Designing a nanobody against a Rieske protein

The target is a Rieske (2Fe-2S) protein from Actinomycetota, possibly just one domain of it: MRVSIGSLDDVPADHCVAVADGAAVAVRVDDGVVAFPNRCLHVGGALAGGRVWDGGLTCPNHFWRYRLSDGSHLGGSGSLPSYPTEVTATGEVYVELPDPQRQLSMRERLLAHAREWERGGRG

The starting nanobody, numbered sequentially rather than by an antibody scheme, is: QVQLVESGGGLVQAGGSLRLSCAASGFTVSSYAMYWYRQAPGKEREWVAAISKIGNPTEYADSVKGRFTISRDNAKNTVYLQMNSLKPEDTAVYYCYVYVYRQYWGQGTQVTVSA

This is the structural model for those sequences.
Amino acid sequence: MRVSIGSLDDVPADHCVAVADGAAVAVRVDDGVVAFPNRCLHVGGALAGGRVWDGGLTCPNHFWRYRLSDGSHLGGSGSLPSYPTEVTATGEVYVELPDPQRQLSMRERLLAHAREWERGGRG
Amino acid sequence: QVQLVESGGGLVQAGGSLRLSCAASGFTVSSYAMYWYRQAPGKEREWVAAISKIGNPTEYADSVKGRFTISRDNAKNTVYLQMNSLKPEDTAVYYCYVYVYRQYWGQGTQVTVSA
Repeated sequence: MRVSIGSLDDVPADHCVAVADGAAVAVRVDDGVVAFPNRCLHVGGALAGGRVWDGGLTCPNHFWRYRLSDGSHLGGSGSLPSYPTEVTATGEVYVELPDPQRQLSMRERLLAHAREWERGGRG
Repeated sequence: QVQLVESGGGLVQAGGSLRLSCAASGFTVSSYAMYWYRQAPGKEREWVAAISKIGNPTEYADSVKGRFTISRDNAKNTVYLQMNSLKPEDTAVYYCYVYVYRQYWGQGTQVTVSA
């Protein structure tokens, strides 16, 4: 789903801010915006408020860093998925988030969770 | 209401030490990363030190590594900056900073290091 997150002028470049009711974080890069899930790969803690410097976002929980250009974890493996963004001609910013109904298809998720729980996985 | 109140600044000779305190209210310091910034006259505010939400790791600007230590006392809801081997270039207003659901800054405490 396409969500307005306000004006480009309100998106900072030196830290990320929570947007879309905390579902995502956003940071300004040049004339565009980079958006990620508001959840660190380490233990799932919130990324909001993380410092941004030298092309990377630092998670406030344990200071894991992620490259803004591709979401990759700079100290190891894995990457944050990026959410597509758009900046309109008037400077309004939109972020494309997963559709909650499609993302939460109850039958699909229940089947996937059942298979994962048989292996002791955690969500 | 989130508040940050810095204290412990003052005048000190080069080579001396100071400990700054940042008393927090309206949130629990152990639930957020906490930061020190400073601003010298005529310069932009710059990051100095950070303590992660978990309390480890800590990080420092290159200009203060080995001289400054950030720490916190969760029982007092307070963050500290121990500043050793102070230099005249450390002269600045020092600010405590946190992001809770938006950024919050303290009013700052002046540190002046004389030759």

All structures and binding effects described here come from computation, and none has been measured.

Is p.Ile54Phe likely to hurt binding? In the starting design, our first incumbent, CDR2 residue Ile54 forms a backbone hydrogen bond with the target's Asn61 and rests against its His62. Yes, the predicted harm is large. Phenylalanine touches both residues, but that bond disappears, as do the contacts of the binder's Lys53 with target Pro60 and Tyr35 with target Arg51. The bulky ring may push the loop out of register.

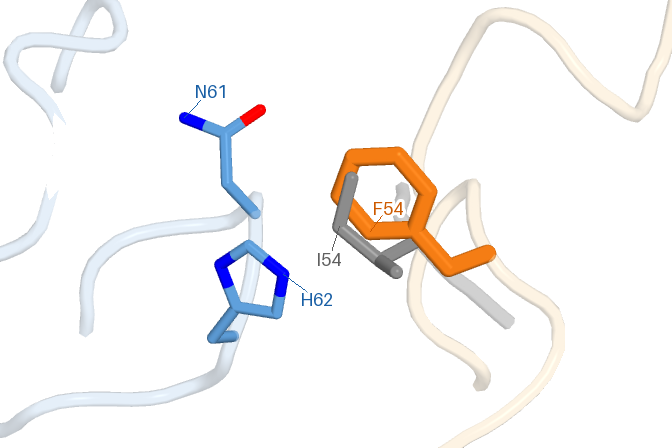
The p.Ile54Phe mutation beside target Asn61 and His62, with the old side chain gray, the new one orange and target residues blue. Here and below, any dashes link polar atoms that lie close in one sampled model; the discussion ignores those that don't recur across predictions.

Where does p.Lys53Glu + p.Ile54Leu + p.Tyr99Phe stand against the incumbent? Lys53 and Ile54 bond to the backbone of target Pro60 and Asn61. Tyr99, in CDR3, lies against the target's His15, Val17, Ala48 and Gly49 and hydrogen-bonds to its Ala18 backbone. The design is predicted to fall far behind, with no reliable placement on the target. Losing the tyrosine hydroxyl could matter, but the mutations share the blame.

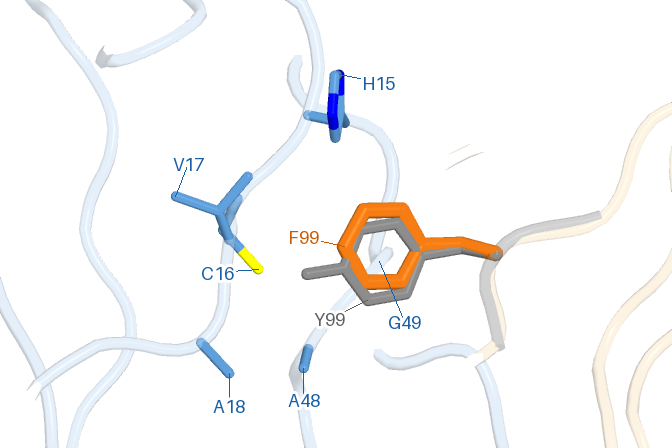
The p.Tyr99Phe mutation, laid onto the incumbent's pose, near target His15, Val17 and Ala18.

Is there any benefit from p.Tyr99Gln alone, at that same patch around target Val17 and Ala18? None: it is a major predicted liability, and the binding mode becomes uncertain. Glutamine can form hydrogen bonds, but probably lacks the reach and broad face that let tyrosine bond and pack at once.

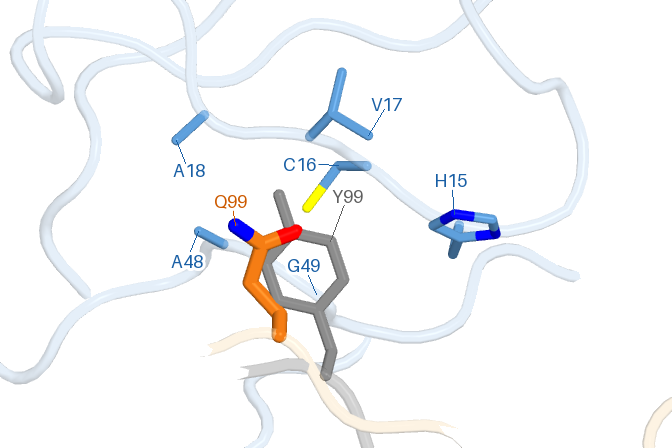
The p.Tyr99Gln mutation among target His15, Val17, Ala18, Ala48 and Gly49.

Does p.Ser52Thr + p.Asn56Tyr + p.Glu59Tyr retain, exceed or fall short of the incumbent's binding? Ser52 bonds to the target's Asn61 backbone and, like Glu59, contacts its Phe63, while Asn56 only grazes its His62. Predicted binding falls far short, and no dependable complex emerges. All three replacements are larger, so crowding in CDR2 is plausible.

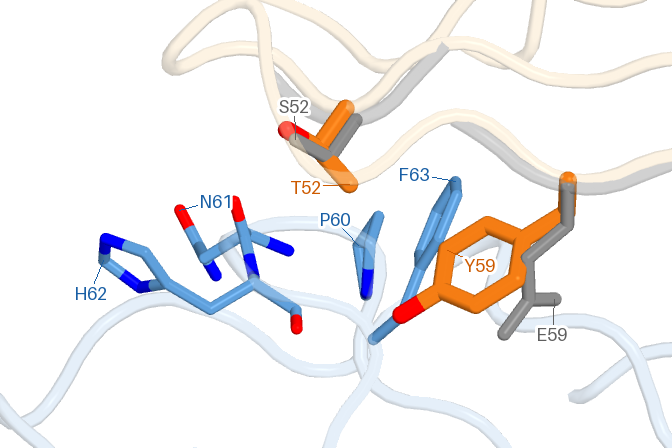
The p.Glu59Tyr and p.Ser52Thr mutations, overlaid on the incumbent's pose, beside target Pro60 through Phe63.

Will p.Ile51Phe + p.Ser52Ile + p.Lys53Thr + p.Glu59Phe weaken the interaction? Ile51 just brushes target Phe63, Ser52 and Glu59 lie against it, and Ser52 and Lys53 bond to the neighboring target backbone. Yes, severely, according to the prediction, which finds no convincing arrangement. Isoleucine cannot supply serine's hydroxyl, and the added rings may not fit, though no single cause is isolated.

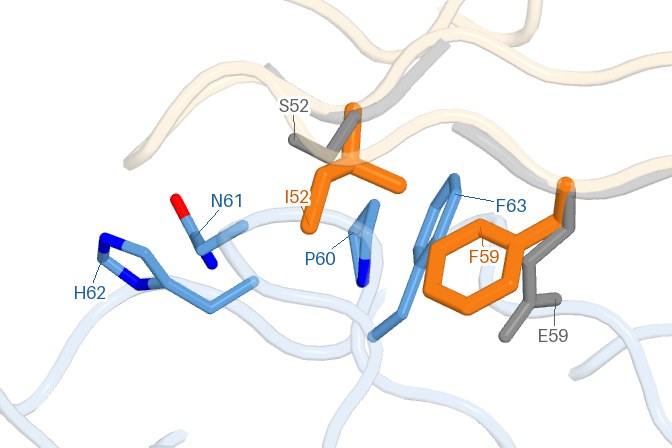
The p.Glu59Phe and p.Ser52Ile mutations, placed on the incumbent's pose, near target Asn61 and Phe63.

How does p.Tyr35Gly compare with the incumbent, whose Tyr35 in CDR1 leans on target Arg51? It is predicted to trail badly, without a settled position on the target. Aromatic rings pair well with arginine's flat, charged end. Glycine removes that surface and may also loosen the nanobody's own strand.

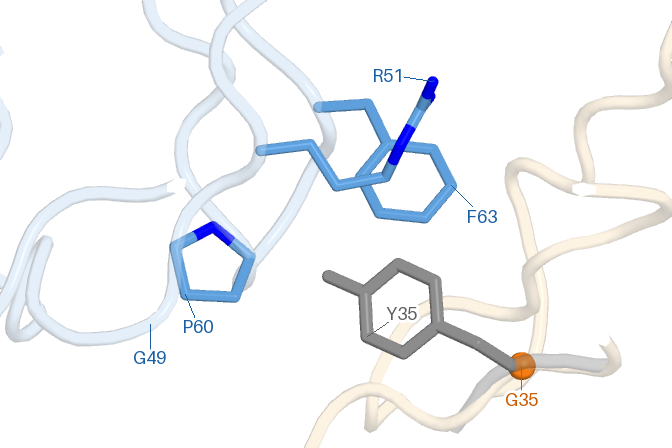
The p.Tyr35Gly mutation, superimposed on the incumbent's pose, near target Arg51 and Phe63.

Does anything come of p.Gln103His, where the CDR3 glutamine touches target His15? Yes, a predicted benefit, and this design becomes the incumbent. His103 sits against target Val17. Target His15 loses touch with the binder's Tyr99, but meets its Tyr35 and Tyr97 and hydrogen-bonds to its Tyr37. The gain may come from this rearrangement as much as from the new ring itself.

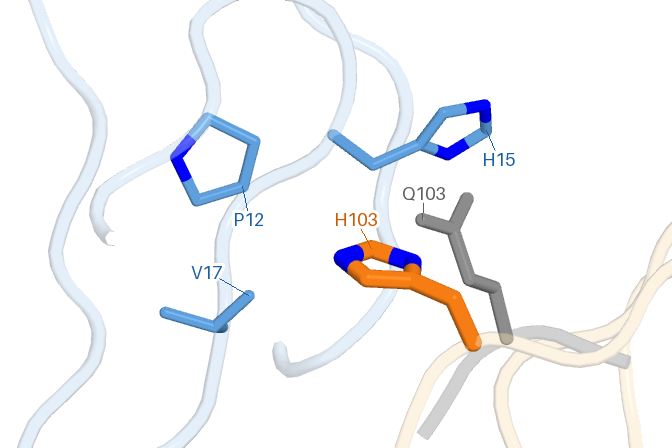
The p.Gln103His mutation with target Pro12, His15 and Val17.

Can p.Lys53Ala + p.Pro57Ile + p.Tyr97Gln + p.His103Leu match the new incumbent? Lys53 contacts target Pro60 and Asn61, Pro57 covers target His62 and Phe63, Tyr97 touches target His15, and His103 meets target Val17. It exceeds it in predicted binding, and all four mutations carry forward. Ala53 keeps the backbone bond, Ile57 covers the same rings, and Gln97 has no lasting contact. Leu103 and Tyr99 now meet target His15 in place of the other tyrosines, while Ile54 adds packing on target Asn61. Isoleucine may suit the aromatic pair better than proline, but the credit belongs to the set.

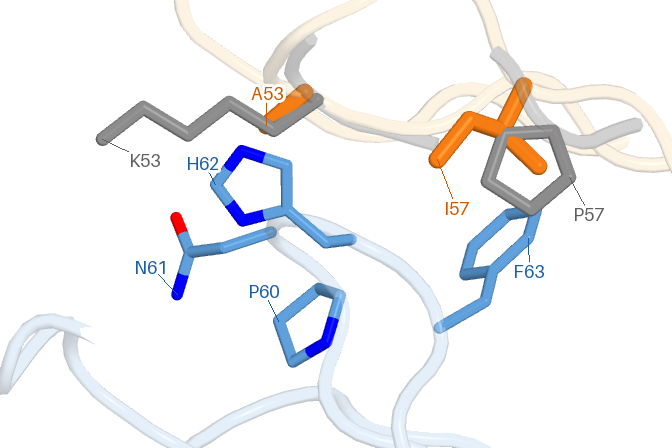
The p.Pro57Ile and p.Lys53Ala mutations along target Pro60, Asn61, His62 and Phe63.

Should we expect p.Ala50Trp to do harm, given that Ala50 in CDR2 sits against target Phe63? Yes, predicted binding drops sharply, and the model cannot place the nanobody with confidence. Where a methyl group already reaches the target's ring, there is probably no room for tryptophan.

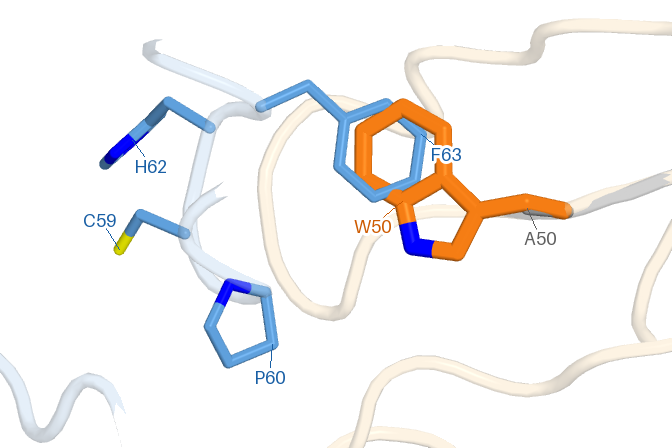
The p.Ala50Trp mutation, laid onto the incumbent's pose, near target Pro60, His62 and Phe63.

Where does p.Ala53Gln rank, replacing an alanine whose backbone bonds to target Pro60? It is about level in predicted binding, so the incumbent stays. Glutamine keeps that bond and adds packing and a hydrogen bond to target Asn61. These may merely offset the cost of ordering a flexible side chain and stripping away its water.

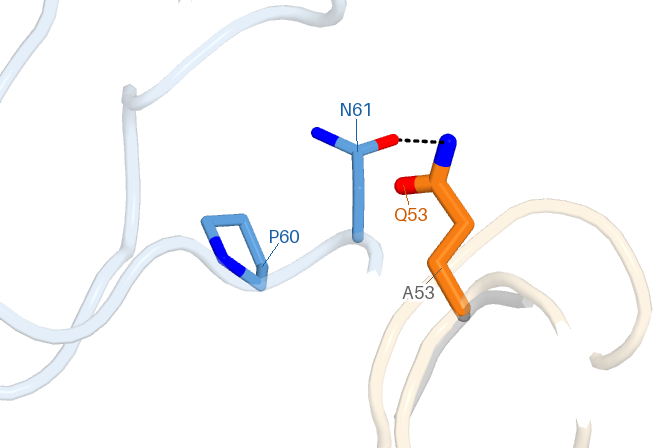
The p.Ala53Gln mutation beside target Pro60 and Asn61.

Is there any gain from p.Tyr35Trp + p.Ile51Trp + p.Glu59Leu + p.Tyr99Thr? Tyr35 meets target Arg51, Ile51 skims target Phe63, Glu59 rests on it, and Tyr99 spans the patch around target Ala18. No, the predicted loss is large. Trp35 extends to target His15 and Phe63, and Trp51 and Leu59 behave much like their predecessors. Thr99, however, keeps only target Gly49, making it the likeliest culprit.

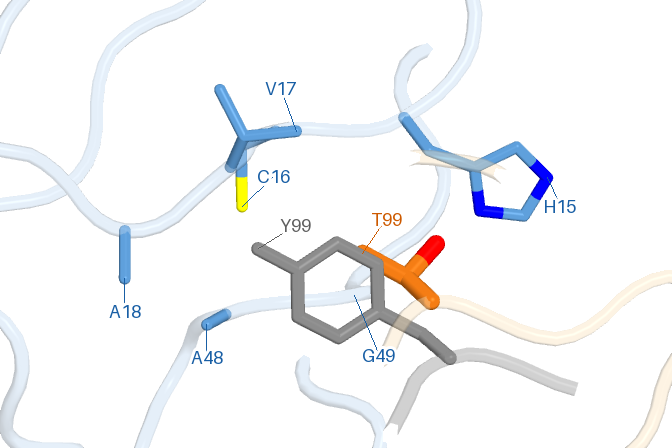
The p.Tyr99Thr mutation near target His15, Val17, Ala18, Ala48 and Gly49.

Does p.Ser52Tyr + p.Ile54His + p.Ile57Trp + p.Tyr99Leu keep pace with the incumbent? Ser52, Ile54 and Ile57 line the target's Asn61 to Phe63 stretch, and Tyr99 bonds to its Ala18. It is predicted to fall well short, with no trustworthy binding mode. The new rings may overfill CDR2, and leucine has no group to replace tyrosine's hydrogen bond.

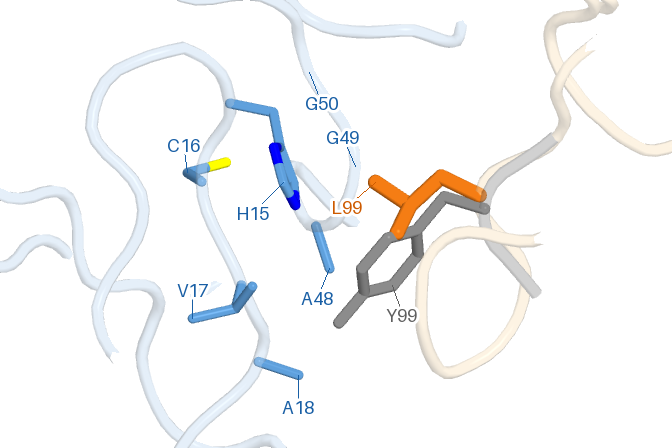
The p.Tyr99Leu mutation, overlaid on the incumbent's pose, near target Val17, Ala18 and Gly49.

Is p.Ala53Ser + p.Ile54Ser + p.Gly55Asp + p.Leu103Gln likely to hurt? Ala53 and Ile54 bond to the target's backbone, Ile54 also packs on its Asn61 and His62, Gly55 makes no consistent contact, and Leu103 touches its His15. No, predicted binding stays about the same, and the incumbent remains. Both serines preserve the backbone bonds, though Ser54 gives up packing on Asn61. Ser53 adds hydrogen bonds to target Pro60 and Asn61, Asp55 bonds to target His62, and Gln103 still meets His15. Polar gains may balance the lost packing.

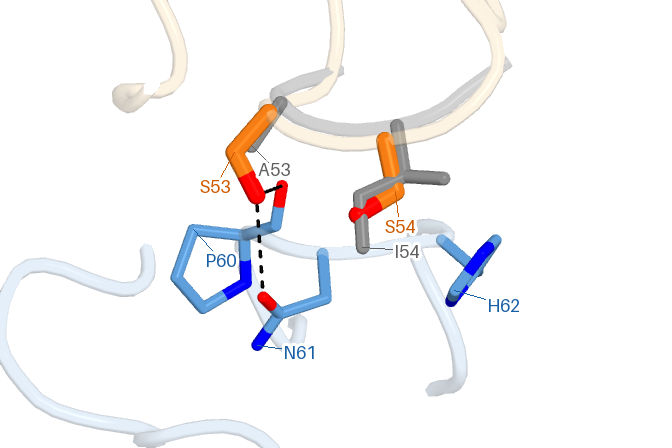
The p.Ile54Ser and p.Ala53Ser mutations beside target Pro60, Asn61 and His62.

How does p.Ala33His + p.Tyr35Pro + p.Ala53Pro + p.Ile57Val fare? Ala33 in CDR1 and Ala53 contact target Pro60, Tyr35 meets target Arg51, and Ile57 covers target His62 and Phe63. It lands far behind in the prediction, and its placement is unresolved. Proline restricts the backbone and lacks an amide hydrogen, which could disturb either site, while histidine may crowd Pro60.

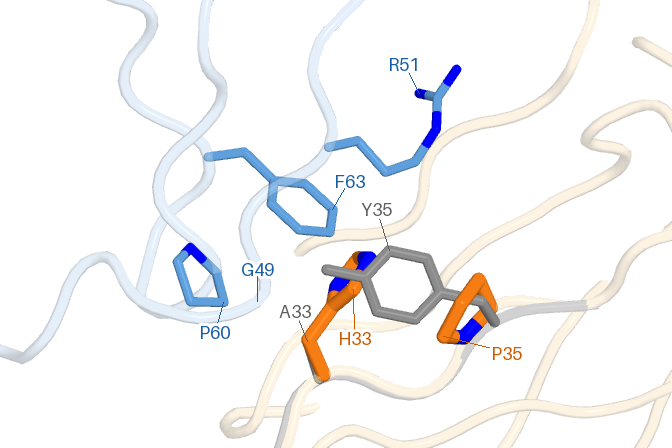
The p.Ala33His and p.Tyr35Pro mutations, placed on the incumbent's pose, near target Arg51 and Pro60.

Does p.Tyr35Phe + p.Ile57Thr + p.Tyr99Arg offer an advantage? The old residues contact target Arg51, the His62 and Phe63 pair, and the Ala18 patch, respectively. No, it is a heavy predicted liability, with no clear way of docking. Arginine seems a poor substitute on Tyr99's largely nonpolar patch, so this design says little about phenylalanine at 35 or threonine at 57.

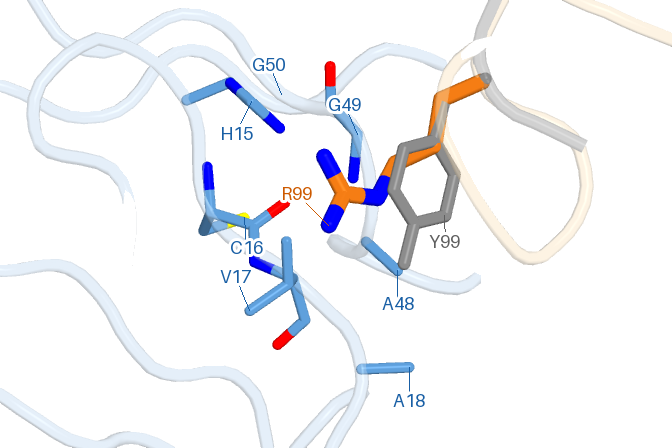
The p.Tyr99Arg mutation, superimposed on the incumbent's pose, near target His15, Val17 and Ala18.

Does p.Tyr35Ile + p.Ala53Leu + p.Glu59Pro + p.Leu103Arg equal, beat or trail the incumbent? These positions touch the target's Arg51, Pro60, Phe63 and His15, in that order. It trails by a wide predicted margin, without a credible pose. Losing the ring at 35 and putting proline in a strand are both reasonable suspects.

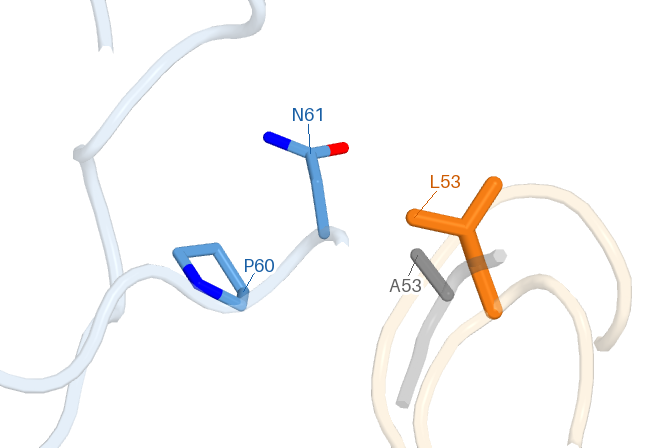
The p.Ala53Leu mutation, laid onto the incumbent's pose, beside target Pro60 and Asn61.

Will p.Ala53Arg + p.Gly55Asp + p.Leu103Gln set binding back? Ala53 bonds to the target's Pro60 backbone, Gly55 has no stable partner, and Leu103 rests on target His15. No, it is predicted to help, and it becomes the incumbent. Arg53 keeps the backbone bond while packing against and hydrogen-bonding to target Asn61. Asp55 lies on target His62, and Gln103 on His15. Those last two mutations also appeared in the level design with serines at 53 and 54, so having Arg53, keeping Ile54, or both probably makes the difference. Since Gln53 makes similar contacts without a gain, contacts alone do not explain the result.

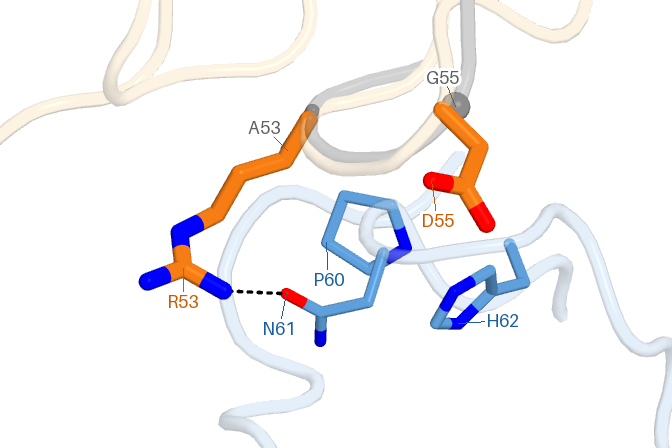
The p.Ala53Arg and p.Gly55Asp mutations beside target Pro60, Asn61 and His62.

This design is the best overall, with a confidently modelled interface and predicted binding far better than at the start. It carries p.Lys53Arg + p.Gly55Asp + p.Pro57Ile + p.Tyr97Gln, with position 103 back to glutamine: QVQLVESGGGLVQAGGSLRLSCAASGFTVSSYAMYWYRQAPGKEREWVAAISRIDNITEYADSVKGRFTISRDNAKNTVYLQMNSLKPEDTAVYYCQVYVYRQYWGQGTQVTVSA

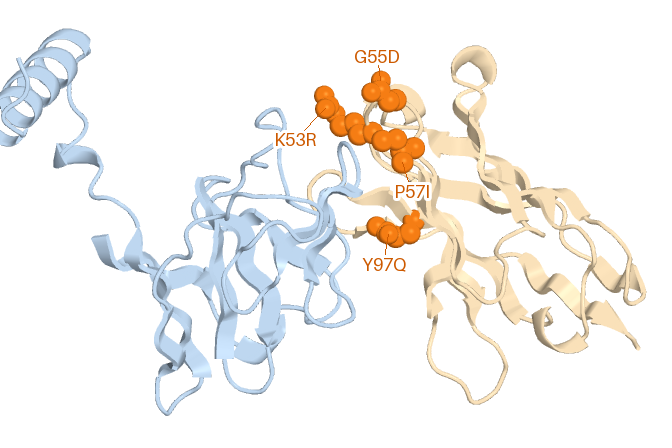
The whole final complex, with the target pale blue, the binder pale orange and side chains that differ from the start as orange spheres.

The predictions favor a binder whose CDR2 follows the target's Pro60 to Phe63 stretch, bonding to it through the backbone at positions 53 and 54. Position 53 accepts alanine or several polar side chains, with arginine in the best design. Isoleucine at 54 and 57 and aspartate at 55 gather around target His62. Small residues at 33, 50 and 52 appear to leave room for target Pro60 and Phe63, and Glu59 also lies against that ring.

Elsewhere, the predictions favor keeping Tyr99, for its packing and its bond to the target's Ala18 backbone, and Tyr35, which joins framework Trp47 against target Arg51. Every design replacing either tyrosine does much worse in the models, although only glutamine at 99 and glycine at 35 are tested alone. Position 103 is more forgiving, with glutamine, histidine and leucine each appearing in an improved design. The main things to avoid are losing those tyrosines and forcing large rings into CDR2, especially at 50 or 54.